Substitutions in a helical minibinder against a CarD-like domain

The starting design was a 67-residue minibinder with two helices, modelled against a CarD-like/TRCF RNAP-interacting domain-containing protein from Bacteroidota.

Target sequence: MANNVGIGTRVKHPTYGEGVIFRQDLVYYHIMFPGKGAVEIAKNYDGLEVIEAVNQDESYITREYLENIIRQTIEEYTDIITPVPLGNKWMKGKLILQPSDEQLKPKEIPVEVFFHKIVMLRDRLRVLEQKINSHKGLSEEEKIDLQQYITRCYGSLTTFNVLFRDKKDWFVGEGDG

Starting binder sequence: GEEMEMEEIIEEILEKFEELFSLLDIIEKTGSPETRKFALKALRERLKKLEELPEEAREAMEEAEKQ

Computed backbone of the complex, before any changes:
């Protein structure tokens, strides 16, 4: 109770250095340590030094936040309201993941299921772009700096354009179009 | 082998978005200049990682097409 802190709290770990709590559940803090990445640390661990706390009450899950998480989860497992068509030649096709050891059984995934995840990725990038562009805490210079990473992501993802039926739905990267 | 398969790369990319959204939220809501600076640094590092994963997926796709 007295050691419970909220999202946004900066901490110091004896091994991983300084980090910021970006997520938590009942048992763990999820802490982002630059250079190391995201690490789960048990809430009963006594080795964390709190540098600057955020009040736990201000970090409580609201009904609205929970409803958003549930909706996002449902969207992850179902079709999107505005569907993006899969190319006709892929319909009912299979993505086959064959291990290098041919005695091991391959994994088969319907191309439609894989394509749904590609479309989810595209939608997540659009949301990220919108969040950066409309962000109230970033300067215009910071927004421009961060956007260049997203532009490069679009460029790399053009390899999946072969799955789309319509060119209007393609990933558009620098130079390729 | 030890290389990530195409499906695993896509799943890892999708997982990174929740981290990025959380860091952006921290940057917007914090009243602490030090925490803002720290979270922005972390955000840039995670965005760089996000950028690297799609490039790995592109390379894996191109290698498969050669065979």
């Amino acid at each position: 109770m007295a050691n419970n802190v909220g999202i946004g709290t900066r901490v110091k770990h004896p091994t991983y250095g300084e980090g910021v709590i970006f997520r938590q559940d009942l048992v763990y803090y999820h802490i982002m340590f630059p250079g190391k990445g995201a690490v789960e640390i048990a809430k009963n661990y006594d080795g964390l030094e709190v540098i600057e706390a955020v009040n736990q009450d201000e970090s409580y899950i609201t009904r609205e936040y929970l409803e958003n998480i549930i909706r996002q989860t449902i969207e992850e497992y179902t079709d999107i309201i505005t569907p993006v068509p899969l190319g006709n030649k892929w319909m009912k096709g299979k993505l086959i993941l064959q291990p290098s050891d041919e005695q091991l059984k391959p994994k088969e995934i319907p191309v439609e299921v894989f394509f749904h995840k590609i479309v989810m990725l595209r939608d997540r990038l659009r949301v990220l772009e919108q969040k950066i562009n409309s962000h109230k805490g970033l300067s215009e210079e910071e927004k421009i700096d961060l956007q260049q990473y997203i532009t490069r992501c679009y460029g790399s993802l053009t390899t999946f354009n072969v799955l789309f039926r319509d060119k209007k739905d393609w990933f558009v990267g620098e130079g390729d179009g | 082998g030890e290389e990530m398969e195409m499906e695993e790369i896509i799943e890892e990319i999708l997982e990174k978005f929740e981290e990025l959204f959380s860091l952006l939220d921290i940057i917007e809501k914090t009243g602490s200049p030090e925490t803002r600076k720290f979270a922005l640094k972390a955000l840039r590092e995670r965005l760089k990682k996000l950028e690297e994963l799609p490039e790995e997926a592109r390379e894996a796709m191109e290698e498969a097409e050669k065979q």

The binder's first helix ran along a helical face of the target, setting Met6, Ile10, Leu14 and Phe17 against a largely hydrophobic strip from target Phe114 to Leu128. Its second helix followed the target from Glu142 to Phe160. Near the turn between them, binder Ile26, Thr35 and Phe38 met the target's strands around Arg10, Val20 and Phe22.

All structures were computed, and calculation rather than experiment decided whether a change strengthened, weakened or maintained binding. Each step made a pair of substitutions in the current lead, the best design up to that point, so neither can be given sole credit or blame.

Step 1. Glu11Trp with Phe17Tyr was predicted to be very harmful, and the starting design remained the current lead. Trp11 still lay against target Lys117 but could not make the glutamate's salt bridge. Phe17 had nestled among target Leu121, Arg124, Leu125 and Leu128, whereas Tyr17 left the leucines and touched Arg124 and Val127. A hydroxyl is costly to bury among leucines, which may explain the shift, and the lost charge pair probably added to the damage.

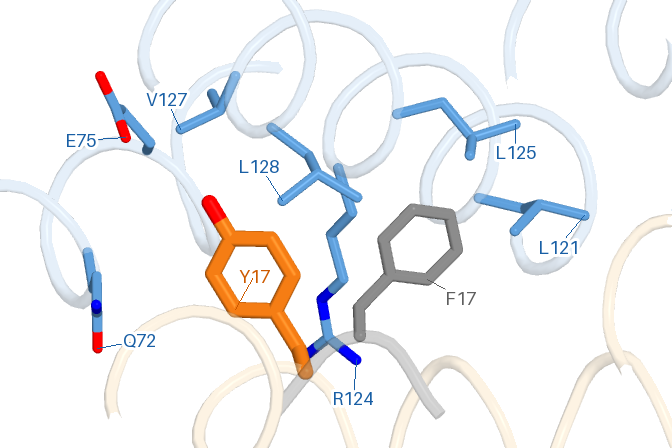
Phe17Tyr is shown with target Leu121, Arg124, Leu125, Val127 and Leu128, with the old side chain in gray, the new one in orange and target residues in blue. Dashes in these pictures mark polar contacts in a single prediction; the discussion ignores those that don't recur across predictions.

Step 2. The prediction for Leu14Tyr and Phe38Trp was that they were harmful, so both were dropped. Tyr14 kept target Met120 but exchanged Leu121 for Arg124. Trp38 gained a hydrogen bond to target Glu18 while losing the phenylalanine's contact with Gly19 and Val20. Both positions thus gave up nonpolar contact, and the new hydrogen bond apparently did not make up for it.

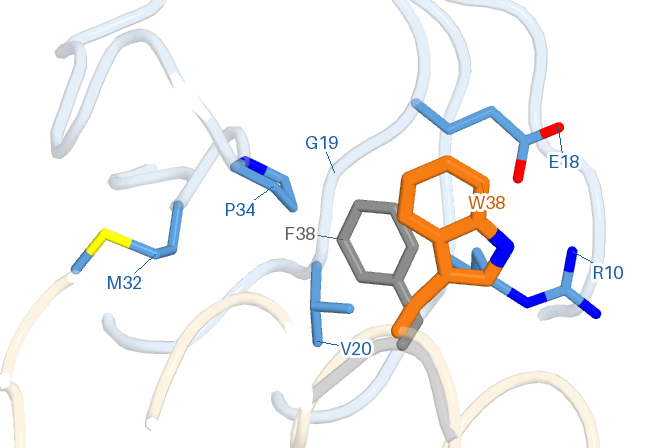
Phe38Trp is shown with target Arg10, Glu18, Gly19, Val20, Met32 and Pro34.

Step 3. Glu28Arg and Arg58Trp together were predicted to be harmful and were not kept. Arg28 touched target His135 as the glutamate had. Arg58 had lain along target Ser156 and Thr159, but the rigid tryptophan only grazed Thr159. Binder Met6 and Ile10 also lost target Phe160, suggesting that this end of the interface had loosened.

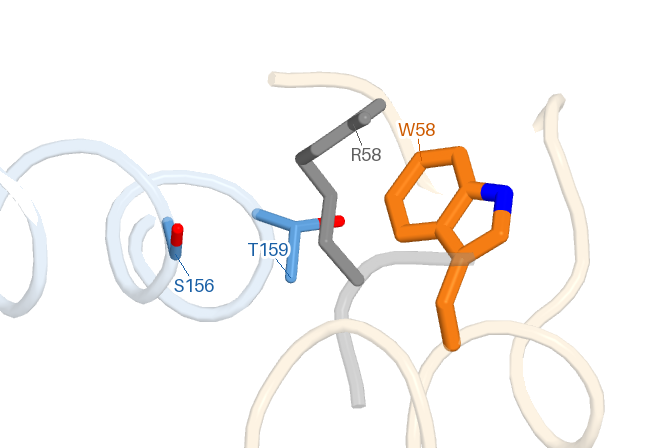
Arg58Trp is shown with target Ser156 and Thr159.

Step 4. Combining Phe17Ile with Ala42Leu was predicted to be helpful, and this design became the current lead. Ile17 stayed against target Arg124 and Leu125, covering less than the ring had but remaining fully nonpolar. Ala42 had scarcely reached target Met32 and Pro34, while Leu42 settled against both and against Val20, plausibly filling a hydrophobic gap. The binder's Glu18 also gained a salt bridge to target Arg124, although that bridge had appeared in step 2 without rescuing the design.

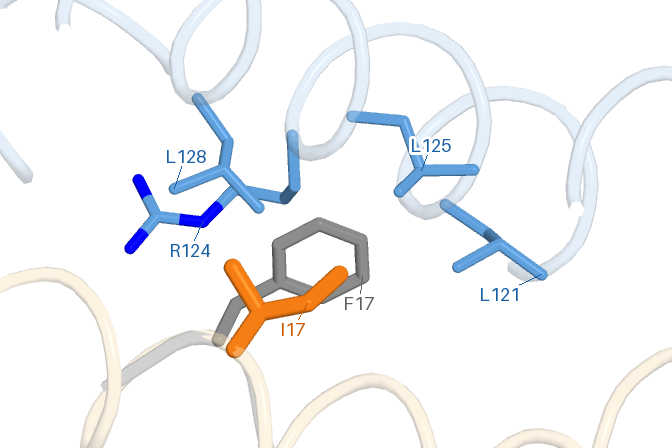
Phe17Ile is shown with target Leu121, Arg124, Leu125 and Leu128.

Step 5. Glu34Arg plus Glu45Phe was predicted to be harmless, leaving the current lead in place. Arg34 removed a like-charge approach to target Glu52 but made only glancing contact there and at Arg10. Phe45 gave up the glutamate's hydrogen bond to the backbone of target Gly35 and hardly reached Pro34. Either a gain offset a loss, or neither position mattered much.

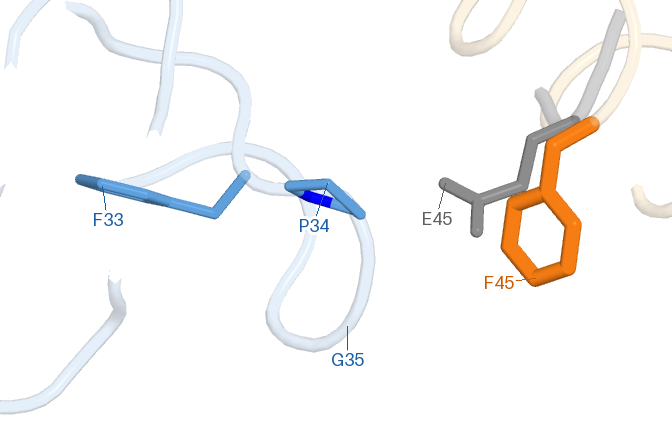
Glu45Phe is shown with target Phe33, Pro34 and Gly35.

Step 6. Phe21Arg and Glu55Pro were computed to be harmful and were set aside. Phe21 had touched target Arg124, Val127, Leu128 and Lys131. The arginine kept Val127 and Lys131 but brought its positive charge near target Arg71, in an already basic area. Pro55 lost the hydrogen bond to target Ser156, and proline can also strain a helix. Repulsion, the missing bond or strain could each have contributed.

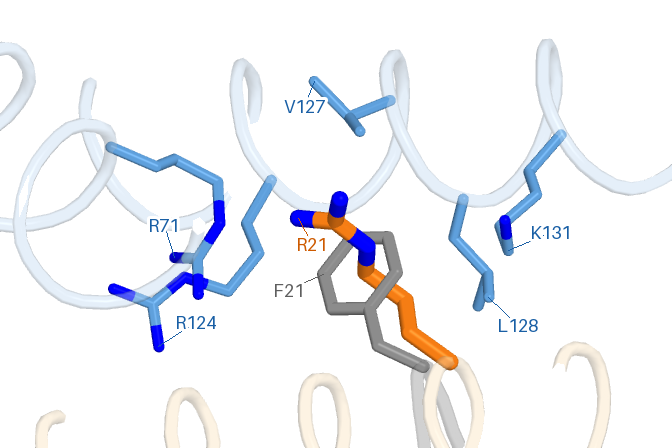
Phe21Arg is shown with target Arg71, Arg124, Val127, Leu128 and Lys131.

Step 7. With Arg36Tyr and Glu45Ala, the predicted effect was harmless, and the current lead stood. Tyr36 preserved the hydrogen bond to the backbone of target Gly137 and replaced the salt bridge to Glu142 with a hydrogen bond, so a neutral donor seemed sufficient. Ala45 had no lasting contact with the target. Together with step 5, this suggested that the hold of binder Glu45 on target Pro34 and Gly35 was dispensable.

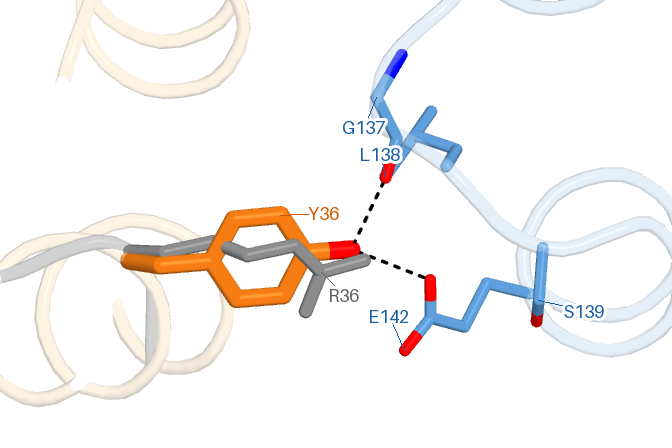
Arg36Tyr is shown with target Gly137, Leu138, Ser139 and Glu142.

Step 8. Ile26Asn paired with Thr35Trp was predicted to be harmful, and neither was carried forward. Ile26 had rested on target Ile7, Gly8 and Phe22, whereas the polar asparagine only brushed Gly8 and Val20. Trp35 reached target Gly19 and Val20 but lost the threonine's hydrogen bonds to Arg10 and Glu52. The target's strands seemed to need the nonpolar cover, the small hydrogen-bonding side chain, or both.

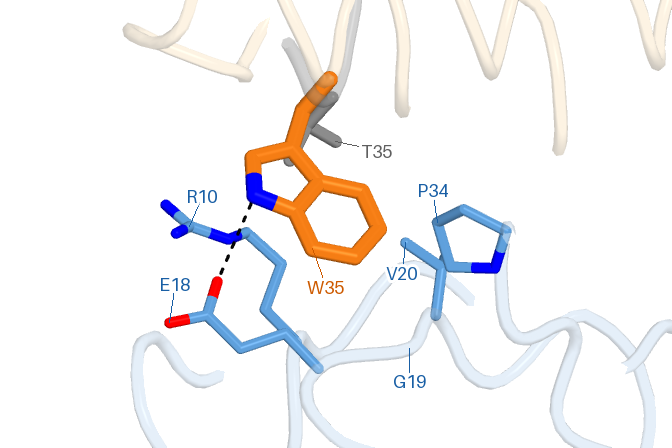
Thr35Trp is shown with target Arg10, Glu18, Gly19, Val20 and Pro34, with the old binder laid onto the new pose.

Step 9. Phe38Lys and Leu50Val were predicted to be harmful, so the current lead was unchanged. Phe38 had spread across target Arg10, Glu18, Gly19, Val20 and Pro34, but the lysine made no stable contact at all. Val50, like the leucine before it, only skimmed target Cys153. The contacts pointed toward position 38, where a charged, flexible side chain was probably a poor replacement for hydrophobic cover.

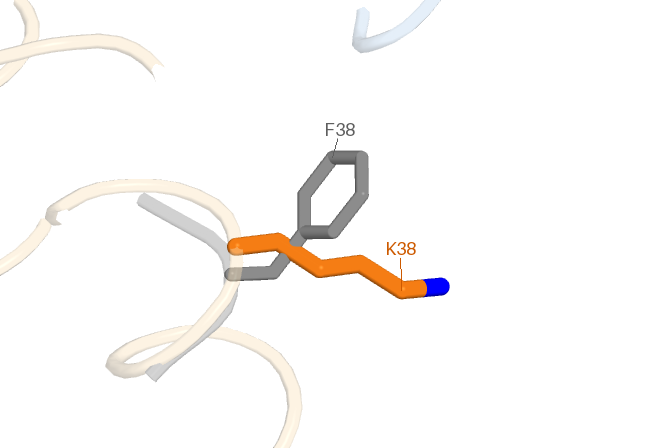
Phe38Lys is shown with the old binder laid onto the new pose, and no target residue is close enough to be drawn.

Step 10. The pair Leu50Met and Met61Arg was predicted to be harmful and was discarded. Met50 extended toward target Leu125 and Leu128 but touched them, and Cys153, only lightly. Arg61 lost most of the methionine's contact with target Thr159. Between them, binder Pro54 lost target Cys153 and binder Glu55 lost its hydrogen bond to Ser156, so this stretch of the second helix appeared less well seated.

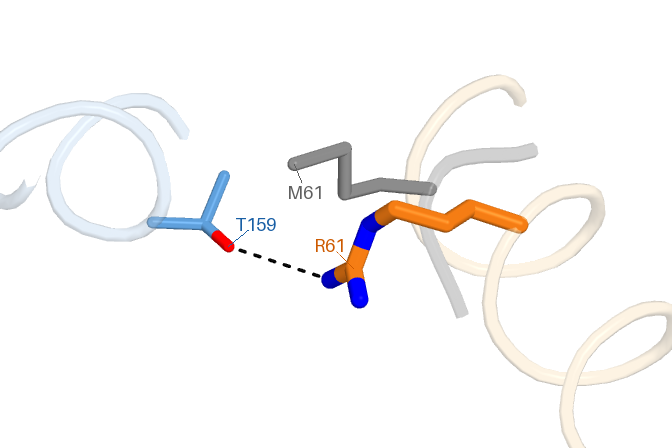
Met61Arg is shown with target Thr159, with the old binder laid onto the new pose.

Step 11. Ile26Val and Lys41Met were predicted to be harmless, though not enough to replace the current lead. Val26 lost target Ile7 but kept Gly8 and Phe22, which the asparagine of step 8 had not managed. Met41 rested against target Pro34, which the lysine had only grazed. Position 26 appeared to tolerate a smaller side chain that was still nonpolar.

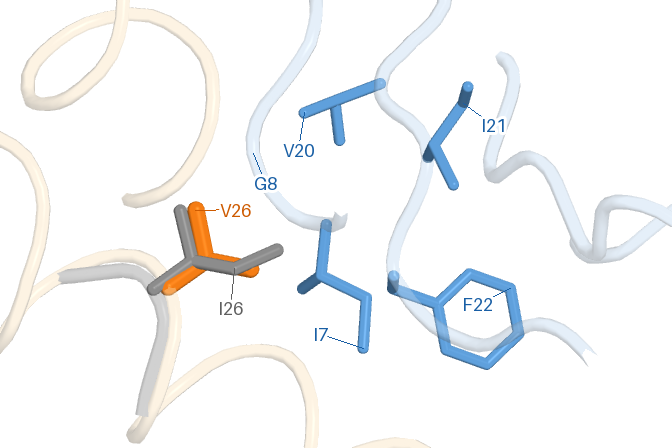
Ile26Val is shown with target Ile7, Gly8, Val20, Ile21 and Phe22.

Step 12. Phe21Ser together with Leu47Val was predicted to be helpful, and the result took over as the current lead. Ser21 gave up the ring's broad contact and instead hydrogen-bonded to target Lys131 through both side chain and backbone. Binder Leu24 gained contact with that lysine, and binder Asp25 formed a salt bridge to it. Val47 kept target Leu146 and Tyr149 while losing Ile150. The small, neutral serine may have let Lys131 find polar partners, without the repulsion that arginine brought in step 6.

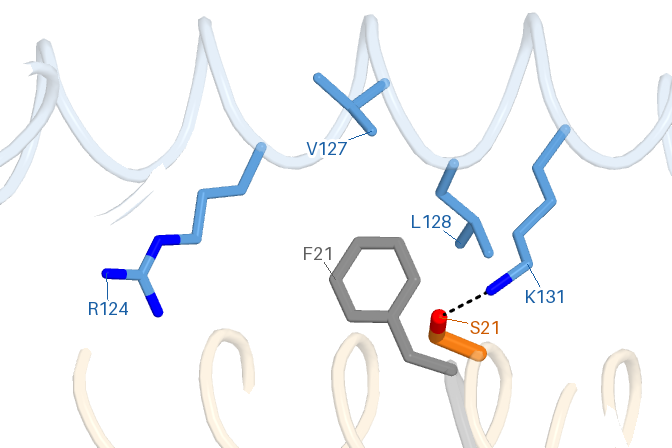
Phe21Ser is shown with target Arg124, Val127, Leu128 and Lys131.

Step 13. Glu28Ala and Phe38Leu were harmless in the prediction and were not adopted. Ala28 kept target His135 and lost Lys136. Leu38 touched the same target residues as the phenylalanine, so the site apparently did not require an aromatic ring. Binder Thr35 lost its hydrogen bond to target Glu52 with no evident net cost.

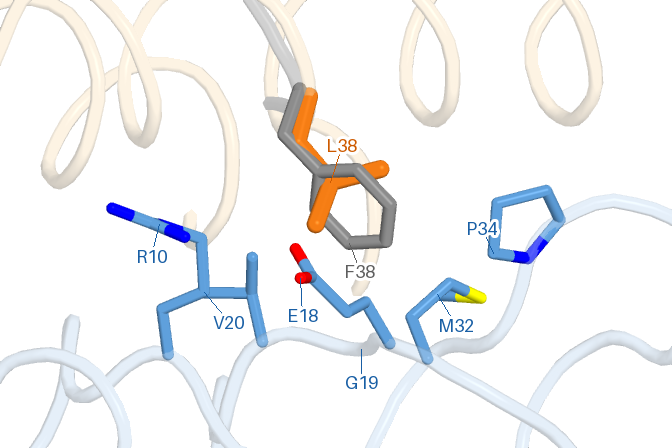
Phe38Leu is shown with target Arg10, Glu18, Gly19, Val20, Met32 and Pro34.

Step 14. Met4Ile with Met61Phe was predicted to be harmless, and the current lead was retained. Neither side chain at binder position 4 engaged the target consistently. Phe61 kept target Thr159 and Phe160 and added Phe114 and Val162, a chemically suitable setting for a ring. The contacts did not explain why this wider coverage brought no gain.

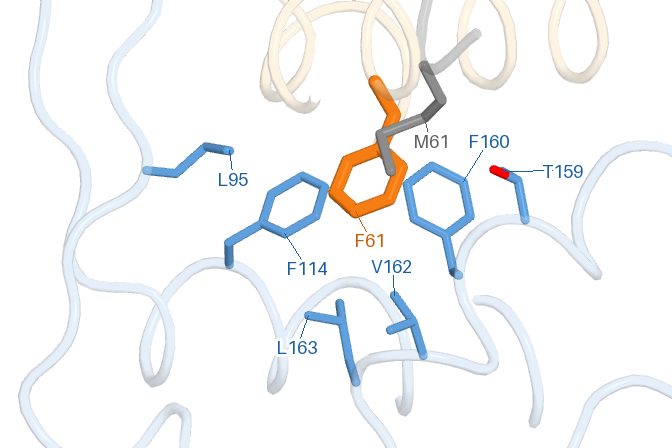
Met61Phe is shown with target Leu95, Phe114, Thr159, Phe160, Val162 and Leu163.

Step 15. Leu14Phe and Glu19Gln were predicted to be harmless and did not displace the current lead. Phe14 retained target Met120, Leu121 and Arg124, although binder Ile10 lost target Phe114 and Leu121. A ring could therefore fit here, hinting that any trouble with tyrosine in step 2 came from its hydroxyl. Gln19 lay against target Phe22 and Met32 as the glutamate had, so the charge seemed unnecessary.

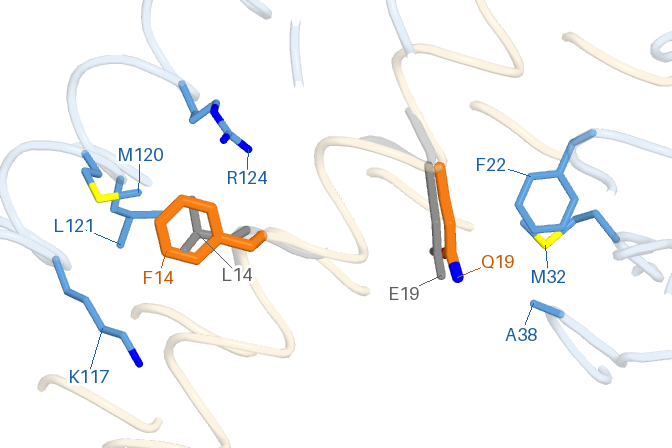
Leu14Phe and Glu19Gln are shown with target Phe22, Met32, Ala38, Lys117, Met120, Leu121 and Arg124.

The best design overall came from step 12 and carried Phe17Ile, Phe21Ser, Ala42Leu and Leu47Val. It was predicted to bind better than the starting design, with a confidently modelled interface.

Final binder sequence: GEEMEMEEIIEEILEKIEELSSLLDIIEKTGSPETRKFALKLLRERVKKLEELPEEAREAMEEAEKQ

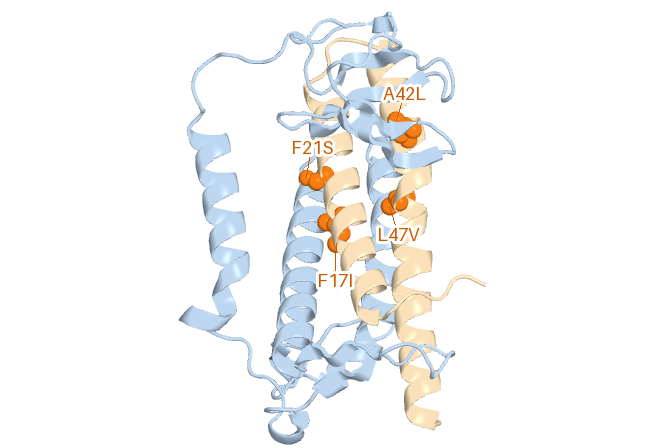
The whole final complex is shown with the target in pale blue, the binder in pale orange and the side chains that differ from the start as orange spheres.

On the target's helices, the predictions favored nonpolar side chains along the strip from Phe114 to Leu128, with leucine or phenylalanine at binder position 14 and isoleucine at 17. Binder Met6 and Ile10 anchored one end but were never varied. The basic residues along that strip were matched by acids, with binder Glu11 at target Lys117, Glu18 at Arg124 and Asp25 at Lys131, the last aided by a small polar residue at 21. Valine sufficed at binder position 47, and methionine or phenylalanine at 61.

On the target's strands, the predictions favored hydrophobic cover: isoleucine or valine at binder position 26, phenylalanine or leucine at 38 and leucine at 42, with Thr35 hydrogen-bonding to target Arg10. Positions 36 and 45 were more forgiving. Bearing in mind that every substitution came paired, the predictions argued against tyrosine at 14 or 17, asparagine at 26, positive charge at 21, 38 or 61, proline at 55, and tryptophan at 11, 35, 38 or 58.